Biochemist: This site mixes acidic, basic and nonpolar side chains, so a binder has to repay the cost of stripping water from charges while covering the greasy surface between them. The target is a DUF4265 domain-containing protein from Xanthomonas.

Its sequence is: MTVKYAVVKVSFVCENGQIERMSGISLGEMSYKLDNSPFYFYGISFGDTFKVCENGGDLVFDGVIARSGHSTYRVRIPAGKGYDFFLEHWGSLQDLGCTYEGSDVGPQRLYAIDVPPNADIYRVYELLEQGEKSDVWVFEEGHYFSSD

The starting minibinder is: GISMEKVEKILELGRQGKWEEVKEEISKLSDDEAKSMIMILYALVAELEKNESPENEEMAYIAVRIILALRRKLK

The predicted pose of the binder on its target:
Amino acid sequence: MTVKYAVVKVSFVCENGQIERMSGISLGEMSYKLDNSPFYFYGISFGDTFKVCENGGDLVFDGVIARSGHSTYRVRIPAGKGYDFFLEHWGSLQDLGCTYEGSDVGPQRLYAIDVPPNADIYRVYELLEQGEKSDVWVFEEGHYFSSD
Amino acid sequence: GISMEKVEKILELGRQGKWEEVKEEISKLSDDEAKSMIMILYALVAELEKNESPENEEMAYIAVRIILALRRKLK
């Protein structure tokens, strides 16, 4: 159970210089557990533990400390399609244990997909590829967790 | 850096749906050119998404697909 009043916003600086603000659950000593699936930032997944530094009153991501075992993918659906179209194709990923967050705040038609540690991530990747080959979406890997 | 001529050529191939030709042109880019193009395309997508229209949505989707192909090349 997450302690609700310990949740803060942390700035993650993307490659293009833009900032993605995400929720972190305080673990003390400037360390946090990620409470979002990232839409833009690469290299971190839901539940990963990370450290921050302070910059001008903002908390800024400063490196991963520990991995949760989650992985992150994103899909964008084609122009002119909407949420119903995503849902038509989402079920197979949901059956494997994935969850998603919709981008109601950013560009429409972008979905962040969380893959929990016990999911068959090779099958998840195969389904994402099949969707792209069938023009259902384009996809990318935000972060792949490897136990190896 | 990358010349805007190369950027526009690849974007036009994508607009025409010629994705194998897009892949071929991307394969010819240096890593520096690919990185520069990604930054240009991120900026383009951001501008297109500020002014919603069917044409801008289509172009943004095309640009994103090219960004992802460029990133796959760099891996």

Structural biologist: Two binder helices, the third and fourth, lie mostly against the target's strands and loops. Every structure and binding effect we discuss is computed, not measured.

Biochemist: Is E49D harmful or helpful?

Structural biologist: Harmful, by prediction. Glu49, on the binder's third helix, forms a salt bridge with target Arg76 and rests against Pro107. Aspartate keeps the charge with less reach, but this variant has no reliable bound model to show what goes wrong. The starting design remains our template, the best so far, on which the next variant is built.

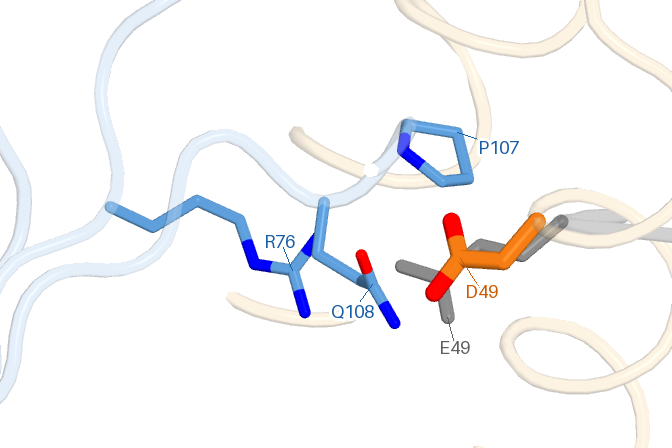
E49D is shown near target Arg76 and Pro107, with the old side chain gray, the new one orange and target residues blue. Only one of the repeated predictions is pictured each time, with dashes for its possible hydrogen bonds; the description keeps to bonds found in a majority of the models.

Biochemist: Does combining Y42Q, E49D and L68K gain affinity?

Structural biologist: Yes, predicted affinity improves, and this becomes the template. On the binder's fourth helix, Leu68 lies against target Val138 and Glu140; lysine adds a salt bridge to Glu132 and a hydrogen bond to the Phe139 backbone, plausibly suiting that acidic patch. Binder Gln42 makes a backbone hydrogen bond with target Asn16, which the tyrosine only touches. Binder Asp49 keeps the glutamate's partners and hydrogen-bonds to target Tyr40. No single mutation can take the credit, but E49D is evidently tolerated in this company.

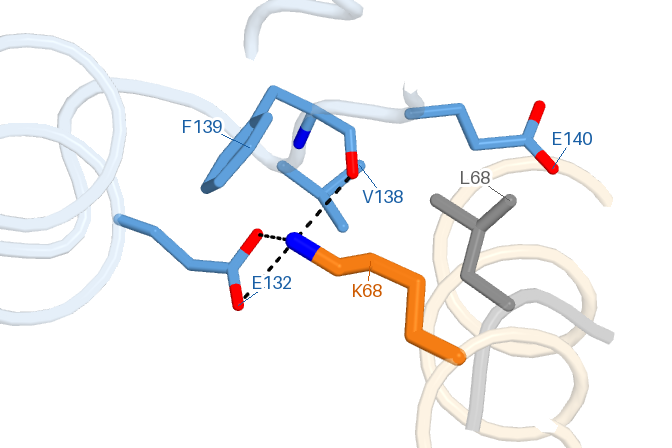
L68K is shown with target Glu132, Val138, Phe139 and Glu140.

Biochemist: I'm tempted to drop D49F. Would I miss a better binder?

Structural biologist: No, drop it; computed binding declines sharply. Phenylalanine cannot replace aspartate's bonds to target Arg76 and Tyr40, which may be why no dependable complex emerges.

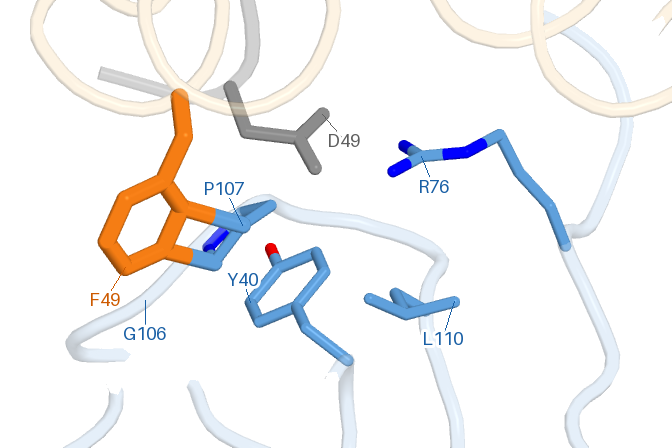
D49F is shown with target Tyr40, Arg76, Pro107 and Leu110.

Biochemist: What does D49L do to affinity?

Structural biologist: Lowers it greatly, in the prediction, and leaves the binder's placement uncertain. Leucine is smaller than phenylalanine but equally unable to pair with target Arg76, so ring bulk is probably not the whole problem.

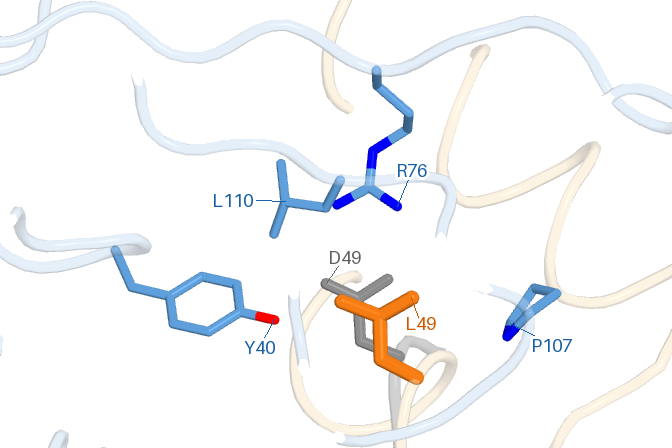
D49L is shown with target Tyr40, Arg76, Pro107 and Leu110.

Biochemist: If you tried Y61L, what would you anticipate?

Structural biologist: Essentially no change in modelled binding, so the template stays. Tyr61, on the binder's fourth helix, covers target Arg76, Ile77, Pro78, Trp137 and Val138. Leucine gives up Ile77 and Trp137, while binder Arg72 gains a hydrogen bond to target Tyr125. This largely nonpolar patch seems not to require an aromatic ring.

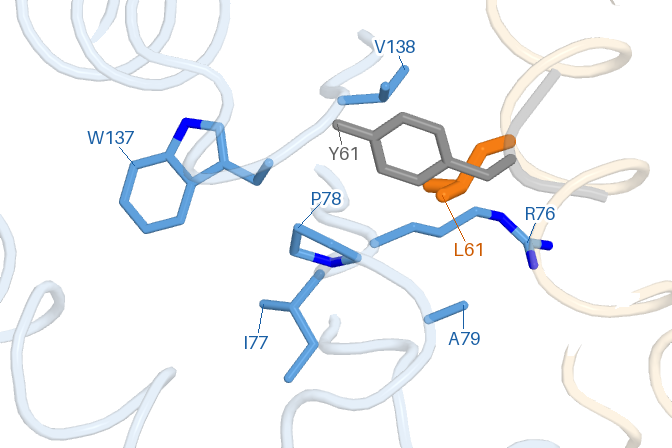
Y61L is shown with target Arg76, Ile77, Pro78, Trp137 and Val138.

Biochemist: Does Y61M hurt or help?

Structural biologist: It is predicted to help, and it joins the template. Methionine keeps all the tyrosine's target partners except Trp137, perhaps because a flexible chain fits this surface more easily. Binder Arg72 again bonds to target Tyr125, but it does so with leucine too, so that alone cannot explain the gain.

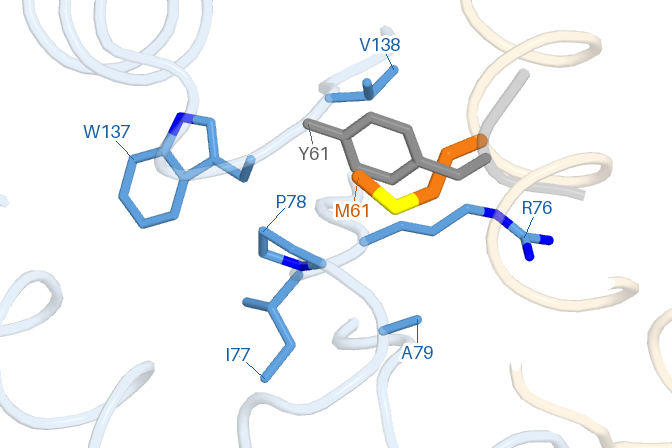
Y61M is shown with target Arg76, Ile77, Pro78, Trp137 and Val138.

Biochemist: Is D49Y a gain-of-affinity mutation?

Structural biologist: No, expected affinity falls steeply, with no trustworthy bound arrangement. Tyrosine can hydrogen-bond, but it is bulky and lacks the charge that aspartate offers target Arg76.

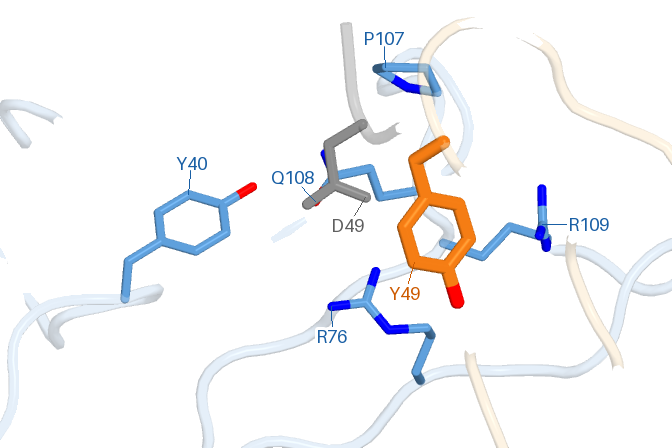
D49Y is shown with target Tyr40, Arg76, Pro107 and Arg109.

Biochemist: Would dropping K75L from the panel cost me a better binder?

Structural biologist: No, it is predicted to bind about the same, and the template keeps lysine. Lys75, at the binder's tail, pairs with target Glu141, whereas leucine makes no lasting contact. That salt bridge appears to contribute little, as is common at mobile chain ends.

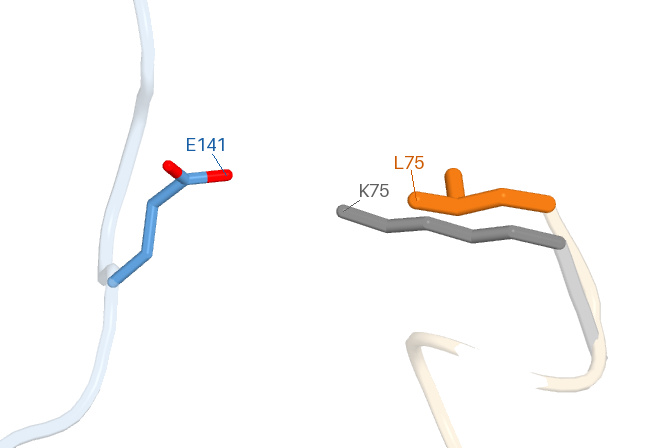
K75L is shown with target Glu141.

Biochemist: What do E57S and R65E together do to affinity?

Structural biologist: Lower it, the calculations say. Both sit on the binder's fourth helix. Ser57 reduces a salt bridge with target Arg109 to a hydrogen bond, though binder Glu52 picks up the pairing. Glu65 puts negative charge beside target Glu132, formerly the arginine's partner, and binder Arg72 loses target Tyr125. Repulsion is a plausible cause, but the mutations aren't separated.

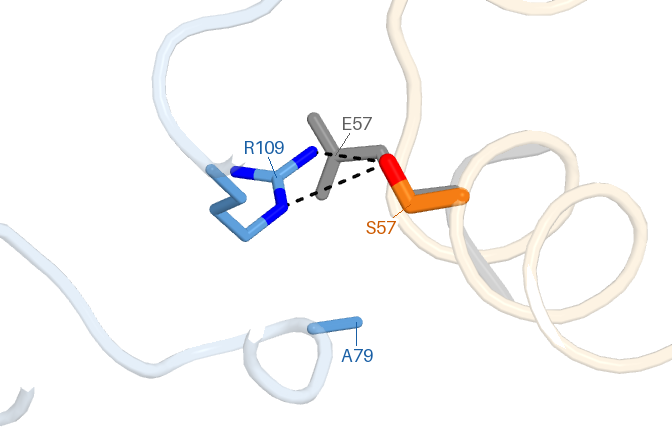
E57S is shown with target Ala79 and Arg109.

Biochemist: What would you expect from M39Q with K68W?

Structural biologist: A decline in predicted binding. Met39, on the binder's third helix, touches target Glu15; glutamine finds no regular partner. Binder Trp68 spreads over target Leu110, Val138, Phe139 and Glu140, hydrogen-bonding to the last, but forfeits lysine's bonds to Glu132 and the Phe139 backbone. The binder also shifts, and its Asp49 loses the hydrogen bond to target Tyr40. The added packing apparently doesn't compensate, though either mutation could be responsible.

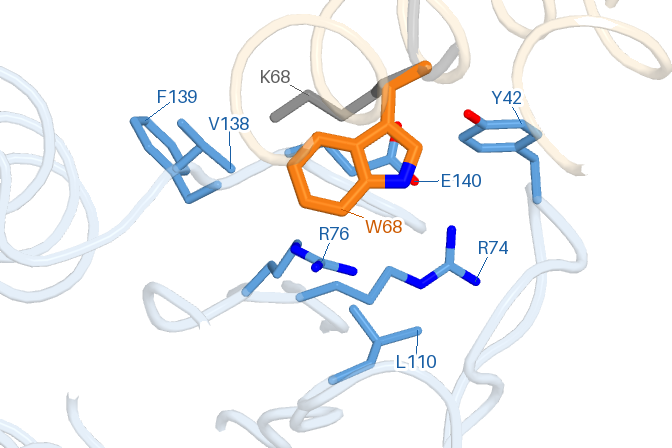
K68W is shown with target Leu110, Val138, Phe139 and Glu140, with the old binder overlaid on the new placement.

Biochemist: Is K68Y alone harmful or helpful?

Structural biologist: Very harmful, by prediction, and the complex cannot be modelled with confidence. Tyrosine removes the positive charge facing target Glu132, which suggests that a slender cation suits this spot better than a ring.

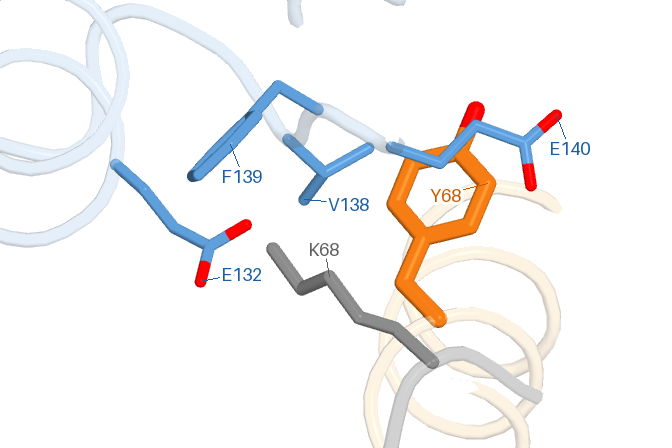
K68Y is shown with target Glu132, Val138, Phe139 and Glu140.

Biochemist: Do M39H, V45I and D49E together gain affinity?

Structural biologist: No, computed affinity drops a long way. On the binder's third helix, they replace the methionine against target Glu15, enlarge a valine that just grazes target Arg76, and lengthen the acid paired with that arginine. Crowding is conceivable, but without a credible bound structure I can't assign blame.

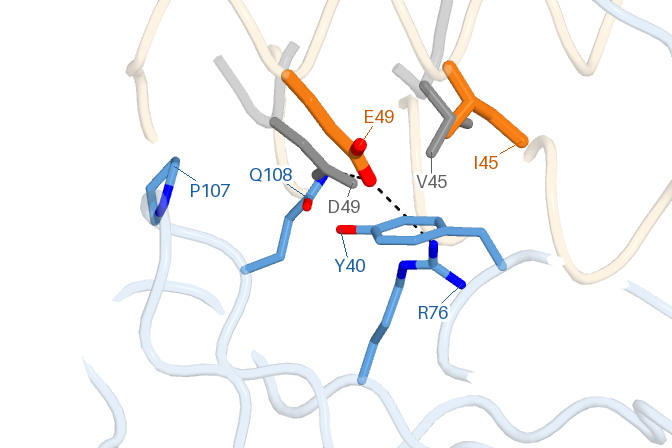
D49E and V45I are shown with target Tyr40, Arg76 and Pro107.

Biochemist: I'm tempted to skip A46M. Would I miss a better binder?

Structural biologist: Yes, keep it; predicted binding improves, making this the template. Ala46, on the binder's third helix, scarcely reaches target Asn16 and Gln18. Methionine settles against target Cys14, Gln18 and Tyr40, probably filling unused space. Binder Ala43 also meets target Asn16, although binder Gln42 loses its backbone hydrogen bond there.

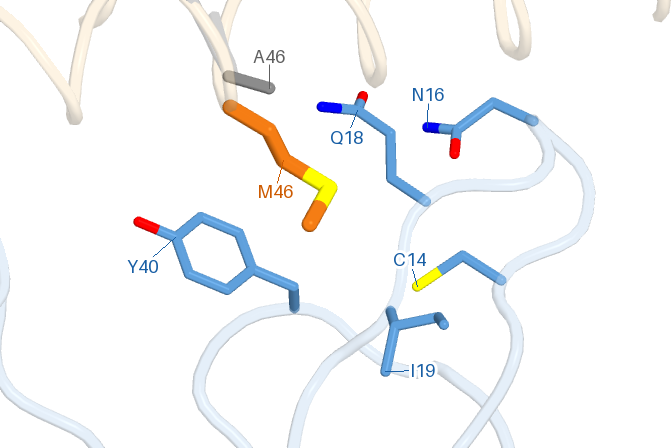
A46M is shown with target Cys14, Asn16, Gln18 and Tyr40.

Biochemist: What does M46S do to affinity?

Structural biologist: Lowers it, as modelled. Serine hydrogen-bonds to target Gln18, and binder Gln42 regains its backbone bond, but methionine's packing against target Cys14 and Tyr40 is gone. Filling this space seems worth more than those polar contacts.

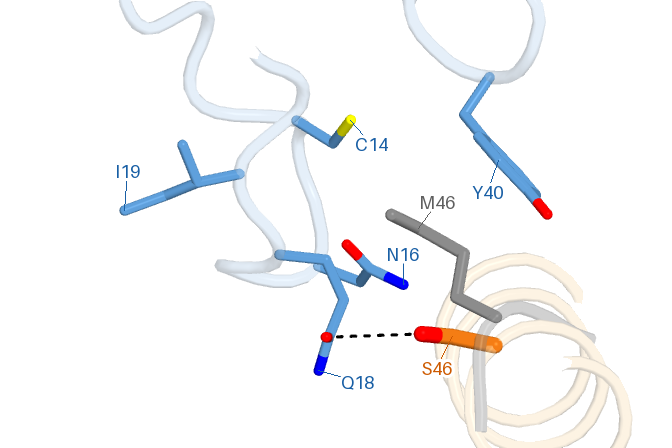
M46S is shown with target Cys14, Asn16, Gln18 and Tyr40.

Biochemist: What would you anticipate from D49N?

Structural biologist: A large predicted decline, with no convincing bound model. Asparagine is nearly aspartate's shape and could still hydrogen-bond to target Tyr40, but it is neutral. That is the clearest suggestion that the charge facing target Arg76 matters.

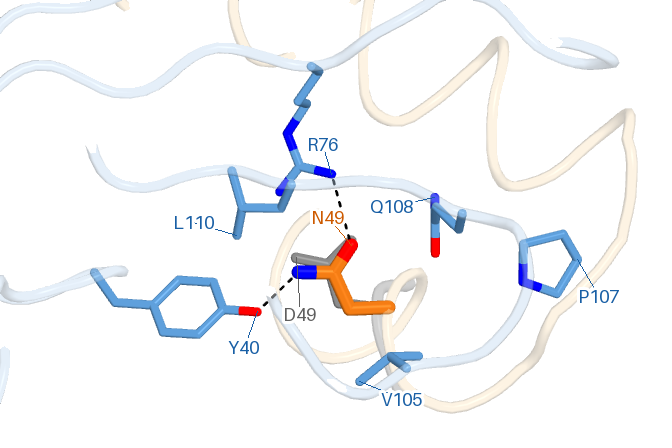
D49N is shown with target Tyr40, Arg76 and Pro107.

Biochemist: Is S27K with E52P harmful or helpful?

Structural biologist: Neither, according to the prediction, so the template stands. Position 27, on the binder's second helix, has no persistent target contact either way. Binder Glu52, in a loop, touches target Pro107 and hydrogen-bonds to the Gln108 backbone. Proline loses both, and the contacts don't explain why no cost shows.

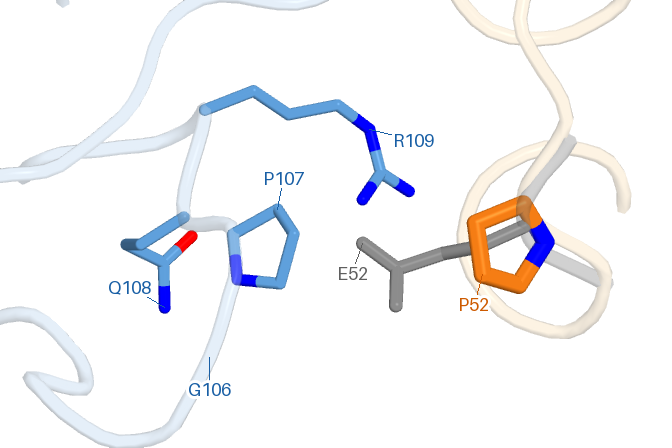
E52P is shown with target Pro107, Gln108 and Arg109.

Biochemist: Is Q42H with E57I a gain in affinity?

Structural biologist: Yes, predicted affinity improves, and both enter the template. Binder His42 preserves glutamine's hydrogen bonds to target Asn16 and the Tyr40 backbone, and its contact with the target's own Tyr42, while adding packing against Cys14 and Tyr40. Binder Ile57 surrenders the salt bridge with target Arg109 but lies against that residue and Ala79. Binder Glu52 gains a hydrogen bond to the target's Arg109 backbone. Better packing may explain it, though neither mutation is isolated.

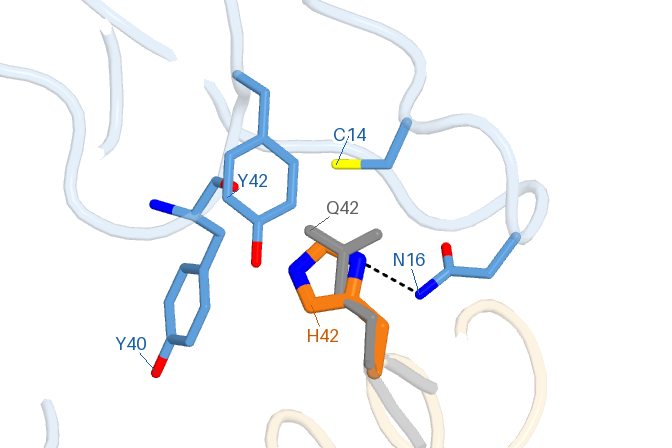
Q42H is shown with target Cys14, Asn16, Tyr40 and Tyr42.

Biochemist: Which design comes out best overall?

Structural biologist: That one, which is predicted to bind far better than the starting design. It carries Y42H, A46M, E49D, E57I, Y61M and L68K.

Its sequence is: GISMEKVEKILELGRQGKWEEVKEEISKLSDDEAKSMIMILHALVMELDKNESPENIEMAMIAVRIIKALRRKLK

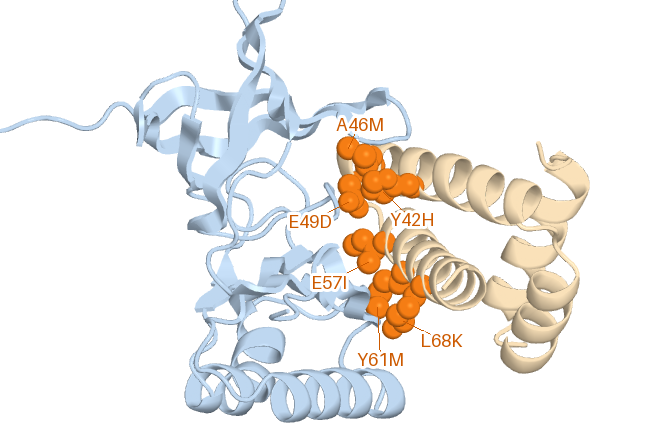
The whole final complex is shown with the target pale blue, the binder pale orange and side chains that differ from the start as orange spheres.

Biochemist: So what does this target want from a binder?

Structural biologist: The predictions favor two charged anchors: binder Asp49 facing target Arg76 and Tyr40, and binder Lys68 facing target Glu132 and the Phe139 backbone. Aspartate depends on context, since alone it loses to the starting glutamate. Around these anchors, they favor methionine at binder position 46, against target Gln18 and Tyr40, and at 61, over target Ile77, Pro78 and Val138. They also favor, as a pair, a hydrogen-bonding histidine at binder position 42 and a nonpolar isoleucine at 57.

On the binder, they argue against neutral residues at 49, aromatic rings at 68, small side chains at 46 and, less certainly, an acid at 65 beside target Glu132.